Designing a minibinder for ribosomal RNA large subunit methyltransferase H

The target is ribosomal RNA large subunit methyltransferase H from Bacillota: MKITLLAVGSLKEEYFRRAAEEYMMRLAPYAEVKIIEIPEYKTTPSASIANLEQALDREGAAIIKSIPKGSVPIALAIEATPQSSLQFASYLGRLRDSGQGQVCFIIGGSHGLSDAAKRACTDKLSFGPLTLPHQLARIILLEQIYRAFKIMRNEPYHK

The starting binder is: GFEEEFKAFLKELREKVKKFSPEQREKFLEAVEKLLEEAKKLQNESWFRSLKTILLIIAEYFAEKGLSDEDFESFKAELEKLYKDLEEYFEANR

A model of the two together, with the target as the first chain:
């Protein structure tokens, strides 16, 4: 199974980078995992609504261009119905078993995701009703993917 | 339930942060406990477990590396951001 995390922005803090690296190492036996970072478009503190929308649109265009060919693009979006770990494991298992083993998870930056980027995705996913800070969202997604593989393989992971 | 799982988590976290200075250890645990008490109100088992697991990984990293004042204040600020987001969510959904 090939998994791409296509994320706007970078992990600024060493402890966040180390947490992501830990899950990348844990995932290596289960899947080929790749992270693609899209530069976040800077706005000024006084940015108008129109300027923020333009920044989102530019990020969205870059996201769409970077989606790997043949992948199933999935947006991490607050408006999606939250999934339990069991539901998420079942979802990934169905993709793998149906020959849709290339997936691309899309994570917005601090301004969210443009409508165009969301429309380019075949599915939306949420793990909770709360918009996470974008750095934590990436790390939580990596942990949830690892948890899903542990569930699919019926392996212990009690946390 | 959540309460027993939360108590077990706090016990494990205390073990992982034993090497912190006493002041940093207590402030770190206070910030984490405050956040998780608020997060528990979401009653979202999957999200809560993910958050707990990530906090343990970061705590272990700090224990191995040594917790600088700069990293401590930075991480505490990230927890406070999430705490505020939770408060706003609950206020909006009263």
């Amino acid at each position: 199974m090939k998994i791409t995390l296509l994320a706007v922005g970078s992990l600024k803090e060493e402890y966040f980078r180390r947490a992501a690296e830990e899950y990348m190492m844990r995932l290596a036996p289960y899947a080929e995992v790749k992270i693609i970072e899209i530069p976040e478009y800077k706005t000024t503190p006084s940015a108008s609504i129109a300027n923020l929308e333009q920044a989102l649109d530019r990020e969205g265009a870059a996201i769409i261009k970077s989606i790997p060919k043949g992948s199933v693009p999935i947006a991490l979006a607050i408006e999606a119905t939250p999934q339990s770990s069991l539901q998420f494991a079942s979802y990934l298992g169905r993709l793998r078993d149906s020959g849709q083993g290339q997936v691309c998870f899309i994570i917005g930056g601090s301004h969210g995701l443009s409508d165009a980027a969301k429309r380019a995705c075949t599915d939306k996913l949420s793990f909770g009703p709360l918009t996470l800070p974008h750095q934590l969202a990436r790390i939580i997604l990596l942990e949830q993917i690892y948890r899903a593989f542990k569930i699919m393989r019926n392996e212990p992971y009690h946390k | 339930g959540f309460e027993e799982e939360f108590k077990a988590f706090l016990k494990e976290l205390r073990e992982k942060v034993k090497k912190f200075s006493p002041e940093q250890r207590e402030k770190f645990l206070e910030a984490v406990e405050k956040l998780l008490e608020e997060a528990k109100k979401l009653q979202n088992e999957s999200w809560f477990r993910s958050l707990k697991t990530i906090l343990l990984i970061i705590a272990e990293y700090f224990a191995e590396k040594g917790l600088s004042d700069e990293d401590f204040e930075s991480f505490k600020a990230e927890l406070e951001k999430l705490y505020k987001d939770l408060e706003e969510y609950f206020e909006a959904n009263r």

Every structure and binding outcome here comes from prediction rather than experiment.

What does D85I, in the binder's fourth helix, do to the starting design? Predicted binding is improved. The aspartate only grazes the target's L130, T131 and P133, whereas isoleucine settles against L130 and P133. A nonpolar side chain probably suits this greasy loop better than a charge does. This mutant becomes the running best.

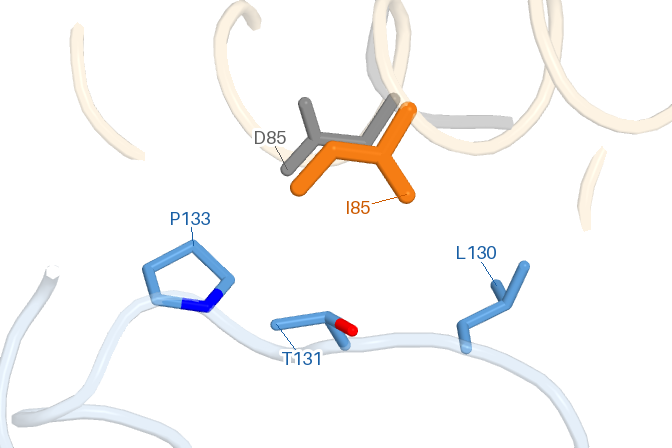
D85I beside target L130, T131 and P133, with the old side chain gray, the new one orange and target residues blue. Each close-up shows one of several predicted models, with close polar atoms joined by dashes; a bond that most other predictions lack is treated as absent in the text.

How does F75D, in the same helix, compare with the running best? It is a far poorer predicted binder. F75 lies against the target's Y15 and hydrogen-bonds to it through the backbone. With aspartate, the binder cannot be placed reliably, so the new contacts are unknown. Losing the ring pairing is a likely cause.

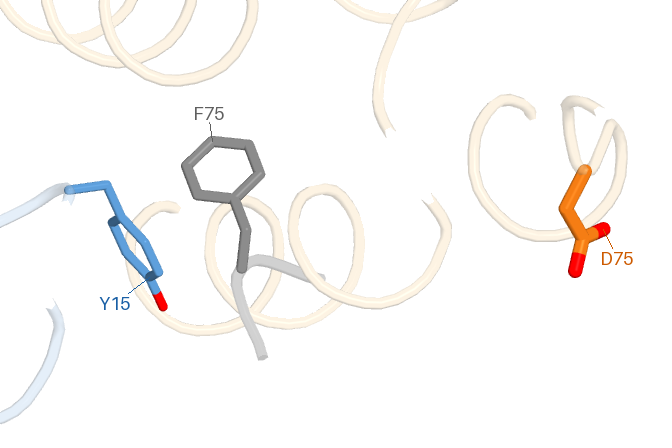
F75D laid onto the earlier design's pose, near target Y15.

What follows from S46Q, in the third helix? Predicted binding is about the same. Serine touches the target's S84 and hydrogen-bonds to S85 and Q144. The longer glutamine gives up those bonds but rests against S84 and S85, which may compensate. The substitution is not kept.

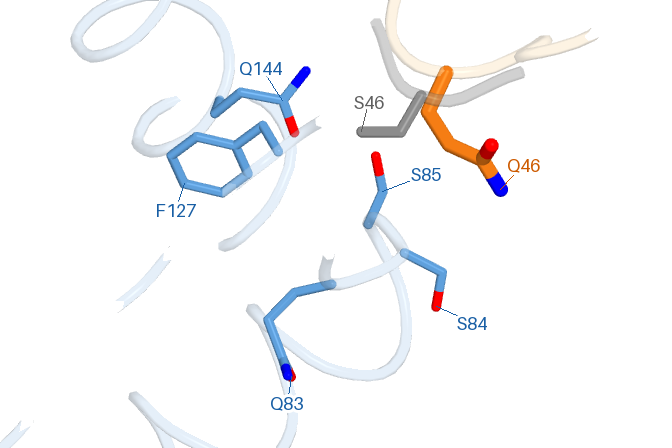
S46Q with target S84, S85 and Q144.

What about S50W, one turn along? Predicted binding is much weaker. Serine hydrogen-bonds to the target's E143 and Q144, while tryptophan makes only packing contacts, with F127, I140 and Q144. The binder's N44 and S46 lose hydrogen bonds too, suggesting that the bulky ring disturbs its neighbors.

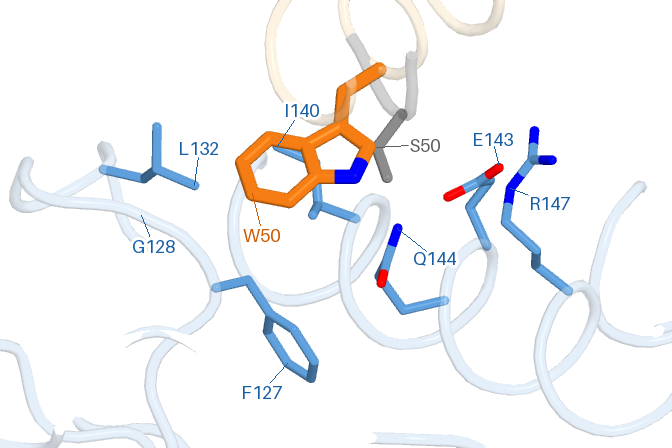
S50W among target F127, I140, E143 and Q144.

How does F75K fare? It is predicted to bind far worse. Phenylalanine's contact with the target's Y15 gives way to a complex too uncertain to interpret. Since both charges do badly here, the problem is probably the missing ring rather than the sign of the charge.

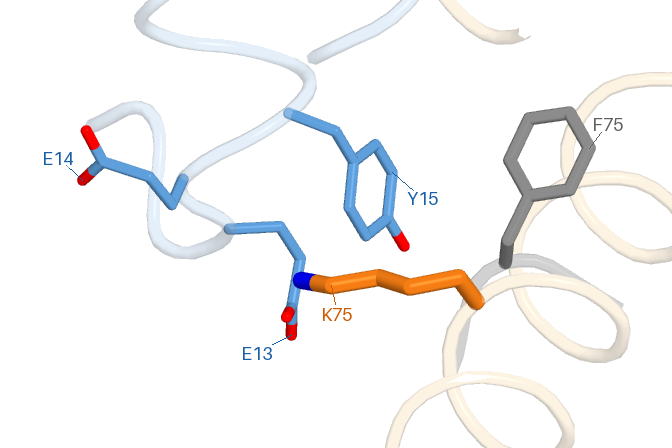
F75K laid onto the earlier design's pose, near target E13, E14 and Y15.

What happens with R49L, in the third helix? Predicted binding is essentially unchanged. Arginine and leucine each only brush the target's R147. Removing a positive charge near another might seem helpful, but they apparently meet too lightly to matter. R49 stays.

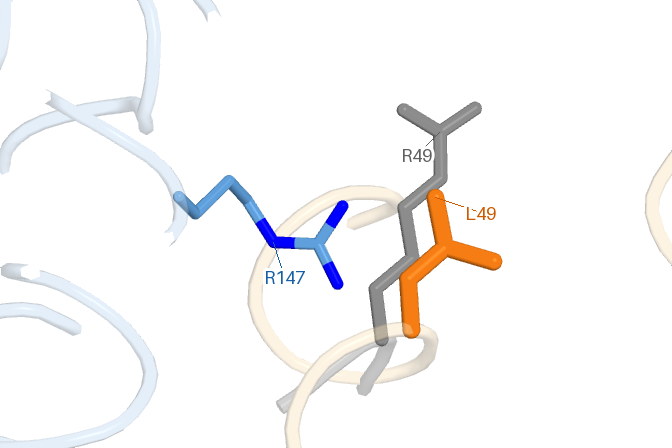
R49L next to target R147.

Where does S50L leave the design? It is a much poorer predicted binder. Leucine contacts the target's I140 and Q144 but cannot replace serine's hydrogen bonds to E143 and Q144, and the binder's N44 and S46 again lose bonds. As with tryptophan, added nonpolar contact seems a poor trade in this polar spot.

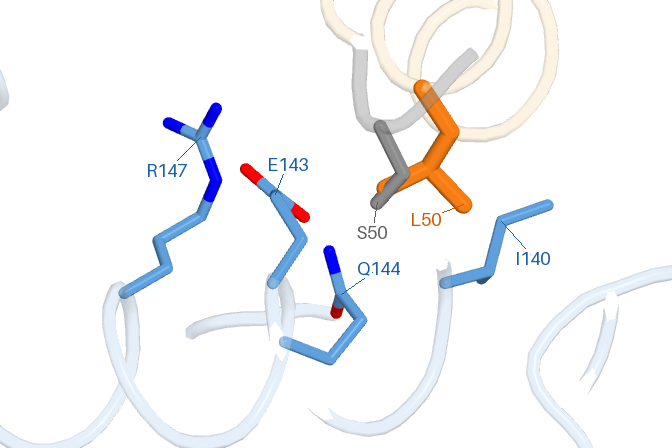
S50L with target I140, E143, Q144 and R147.

What is the effect of K81R, in the fourth helix? Predicted binding stays about level. Lysine hardly reaches the target's P133, while arginine leans against it with the same positive charge. The closer contact brings no evident gain, and K81 is retained.

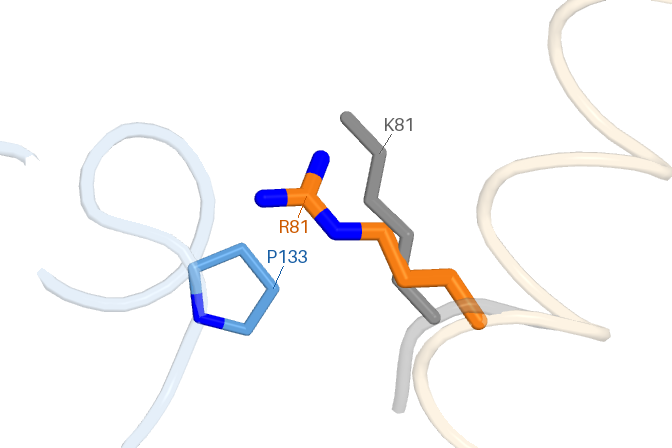
K81R beside target P133.

How does N44V, in the loop before the third helix, turn out? It is predicted to bind about as well as the running best. Asparagine hydrogen-bonds to the backbone of the target's F127, whereas valine only skims F127 and P129. The binder's S46 also loses hydrogen bonds, while its L42 gains contact with P129. The asparagine's bond appears dispensable, but valine is not adopted.

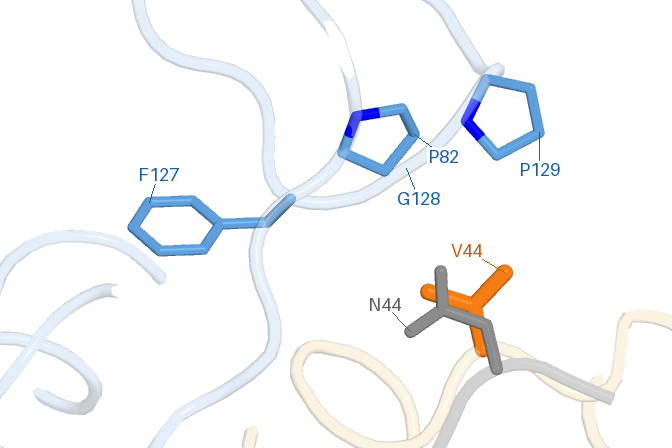
N44V near target F127, G128 and P129.

What does S50N do? Predicted binding is reduced, though less than with tryptophan or leucine. Asparagine touches the target's E143 and Q144 but hydrogen-bonds to R147 instead of to them, and the binder's N44 and S46 lose bonds once more. Polarity alone is not enough, so serine's small size and the placement of its hydroxyl probably both count.

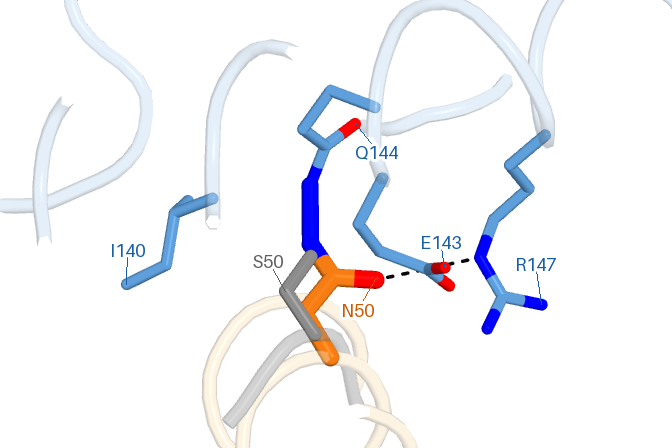
S50N with target E143, Q144 and R147.

What comes of Y89F, late in the fourth helix? Predicted binding is little changed. Both rings lie against the target's P129 and L130, so the tyrosine hydroxyl seems to add little. Y89 is kept.

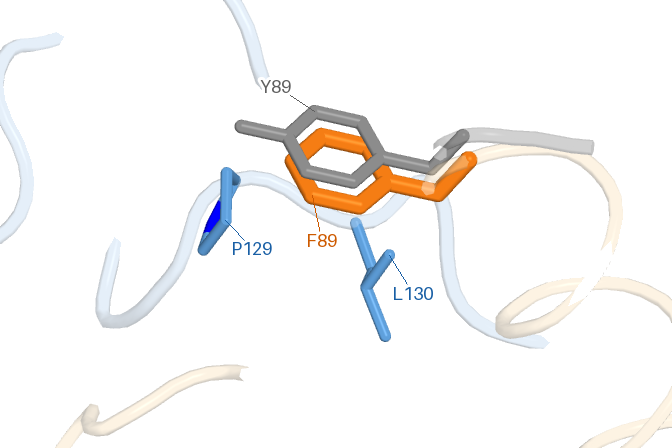
Y89F against target P129 and L130.

How does L56I, in the third helix, compare? It is a comparable predicted binder. Leucine touches the target's last residue, K159, while isoleucine makes no consistent contact with the target. This contact also disappears in several other mutants with unchanged predicted binding, so it is probably peripheral. L56 remains.

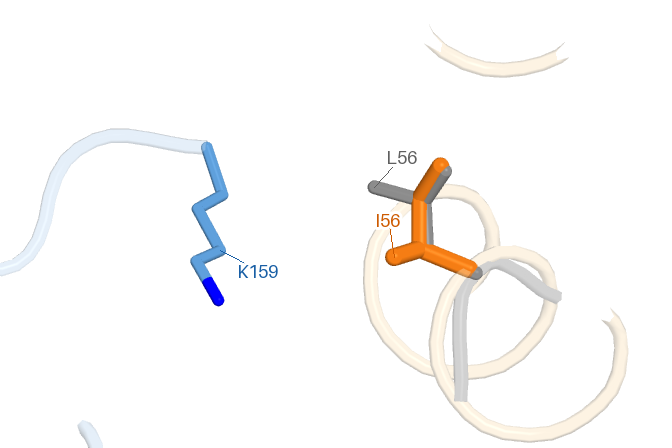
L56I near target K159.

And Y89A? Predicted binding is weaker. Tyrosine covers the target's P129 and L130, but alanine scarcely reaches L130, and the binder's N44 loses its bond to the target's F127. Together with Y89F, this suggests that the ring's broad nonpolar surface is what matters here.

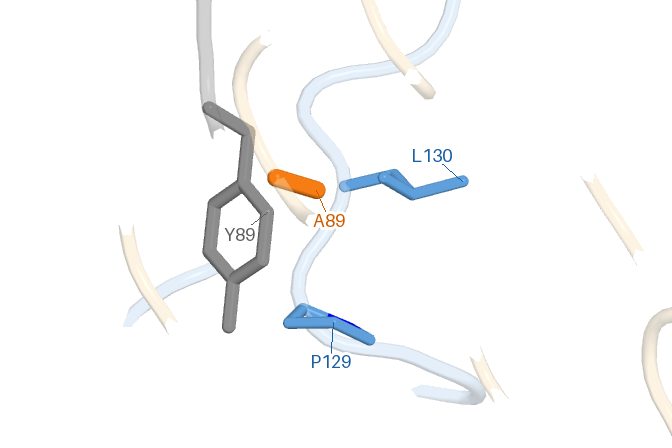
Y89A with target P129 and L130.

What results from L51M, in the third helix? Predicted binding is roughly unchanged. Leucine is only just in contact with the target's L136, while the longer methionine reaches both L136 and I140. The binder's S50 loses its hydrogen bond to the target's E143, however, which may offset the added packing. The running best keeps L51.

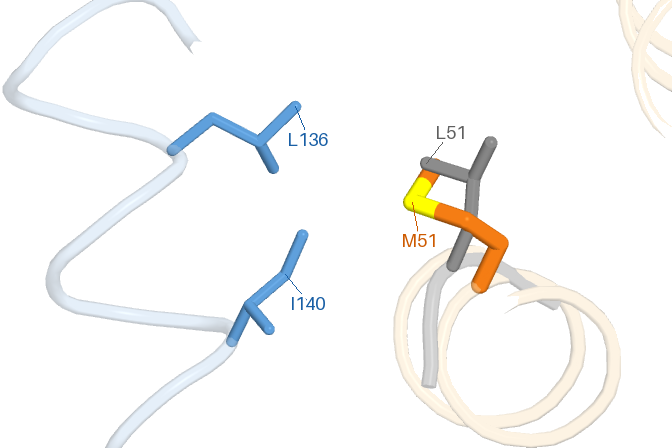
L51M beside target L136 and I140.

What does I57V, farther along that helix, change? It is a better predicted binder. Valine is one carbon smaller, yet sits against the same target residues, A19, E22 and Y23, so these contacts do not explain the gain. The binder may seat differently: its E5 now touches the target's K159, its E12 hydrogen-bonds to H158 and its W47 meets I140, while its T53 and L56 leave K159. I57V joins D85I in the running best.

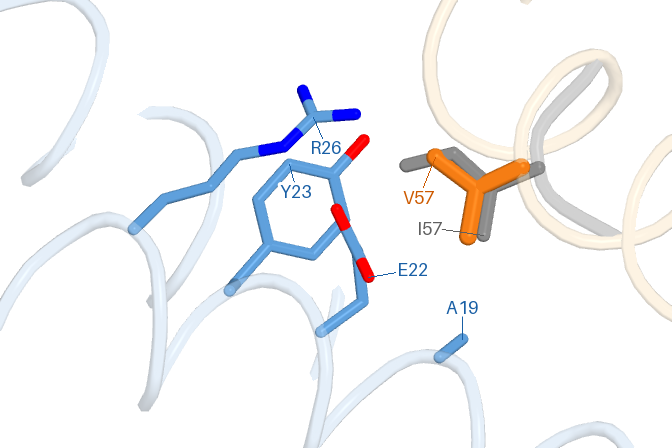
I57V against target A19, E22, Y23 and R26.

How does F75I fare on this new running best? Predicted binding is sharply reduced. Isoleucine still touches the target's Y15, but the backbone hydrogen bond to it is gone, and the binder's E12 and S46 lose contacts as well. Being nonpolar is not sufficient, and all three replacements point to a need for phenylalanine's flat ring.

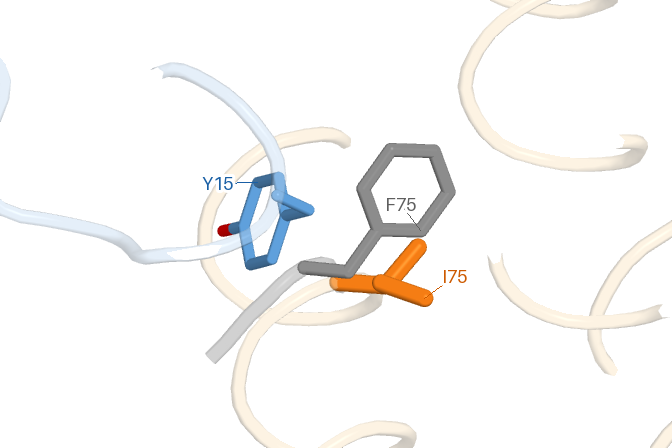
F75I beside target Y15.

The best design overall carries D85I+I57V and is predicted to bind far better than the starting binder, with a confidently modelled interface. Its sequence is: GFEEEFKAFLKELREKVKKFSPEQREKFLEAVEKLLEEAKKLQNESWFRSLKTILLVIAEYFAEKGLSDEDFESFKAELEKLYKILEEYFEANR

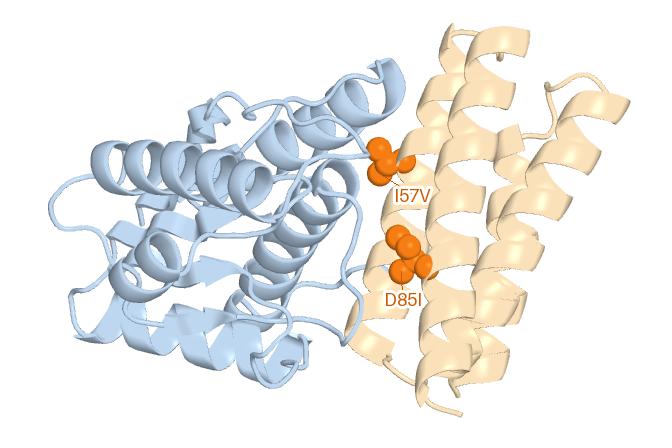
The final complex, with the target pale blue, the binder pale orange and the side chains at binder positions 57 and 85 as orange spheres.

The predictions favor a binder that serves three parts of this target. At the target's Y15, they favor phenylalanine at binder position 75, flanked by I58, Y61 and F62. At the target's E143 and Q144, they favor a small hydrogen-bonding serine at position 50. Along the target's loop from P129 to P133, they favor nonpolar cover, with isoleucine rather than aspartate at 85 and an aromatic ring at 89. Valine is also preferred to isoleucine at 57, facing the target's A19, E22 and Y23.

Binder positions 44, 46, 49, 51, 56 and 81 each tolerate the one substitution tried, and an added contact alone does not ensure stronger predicted binding. The changes to avoid are charged or aliphatic side chains at 75, larger ones at 50, and loss of the ring at 89.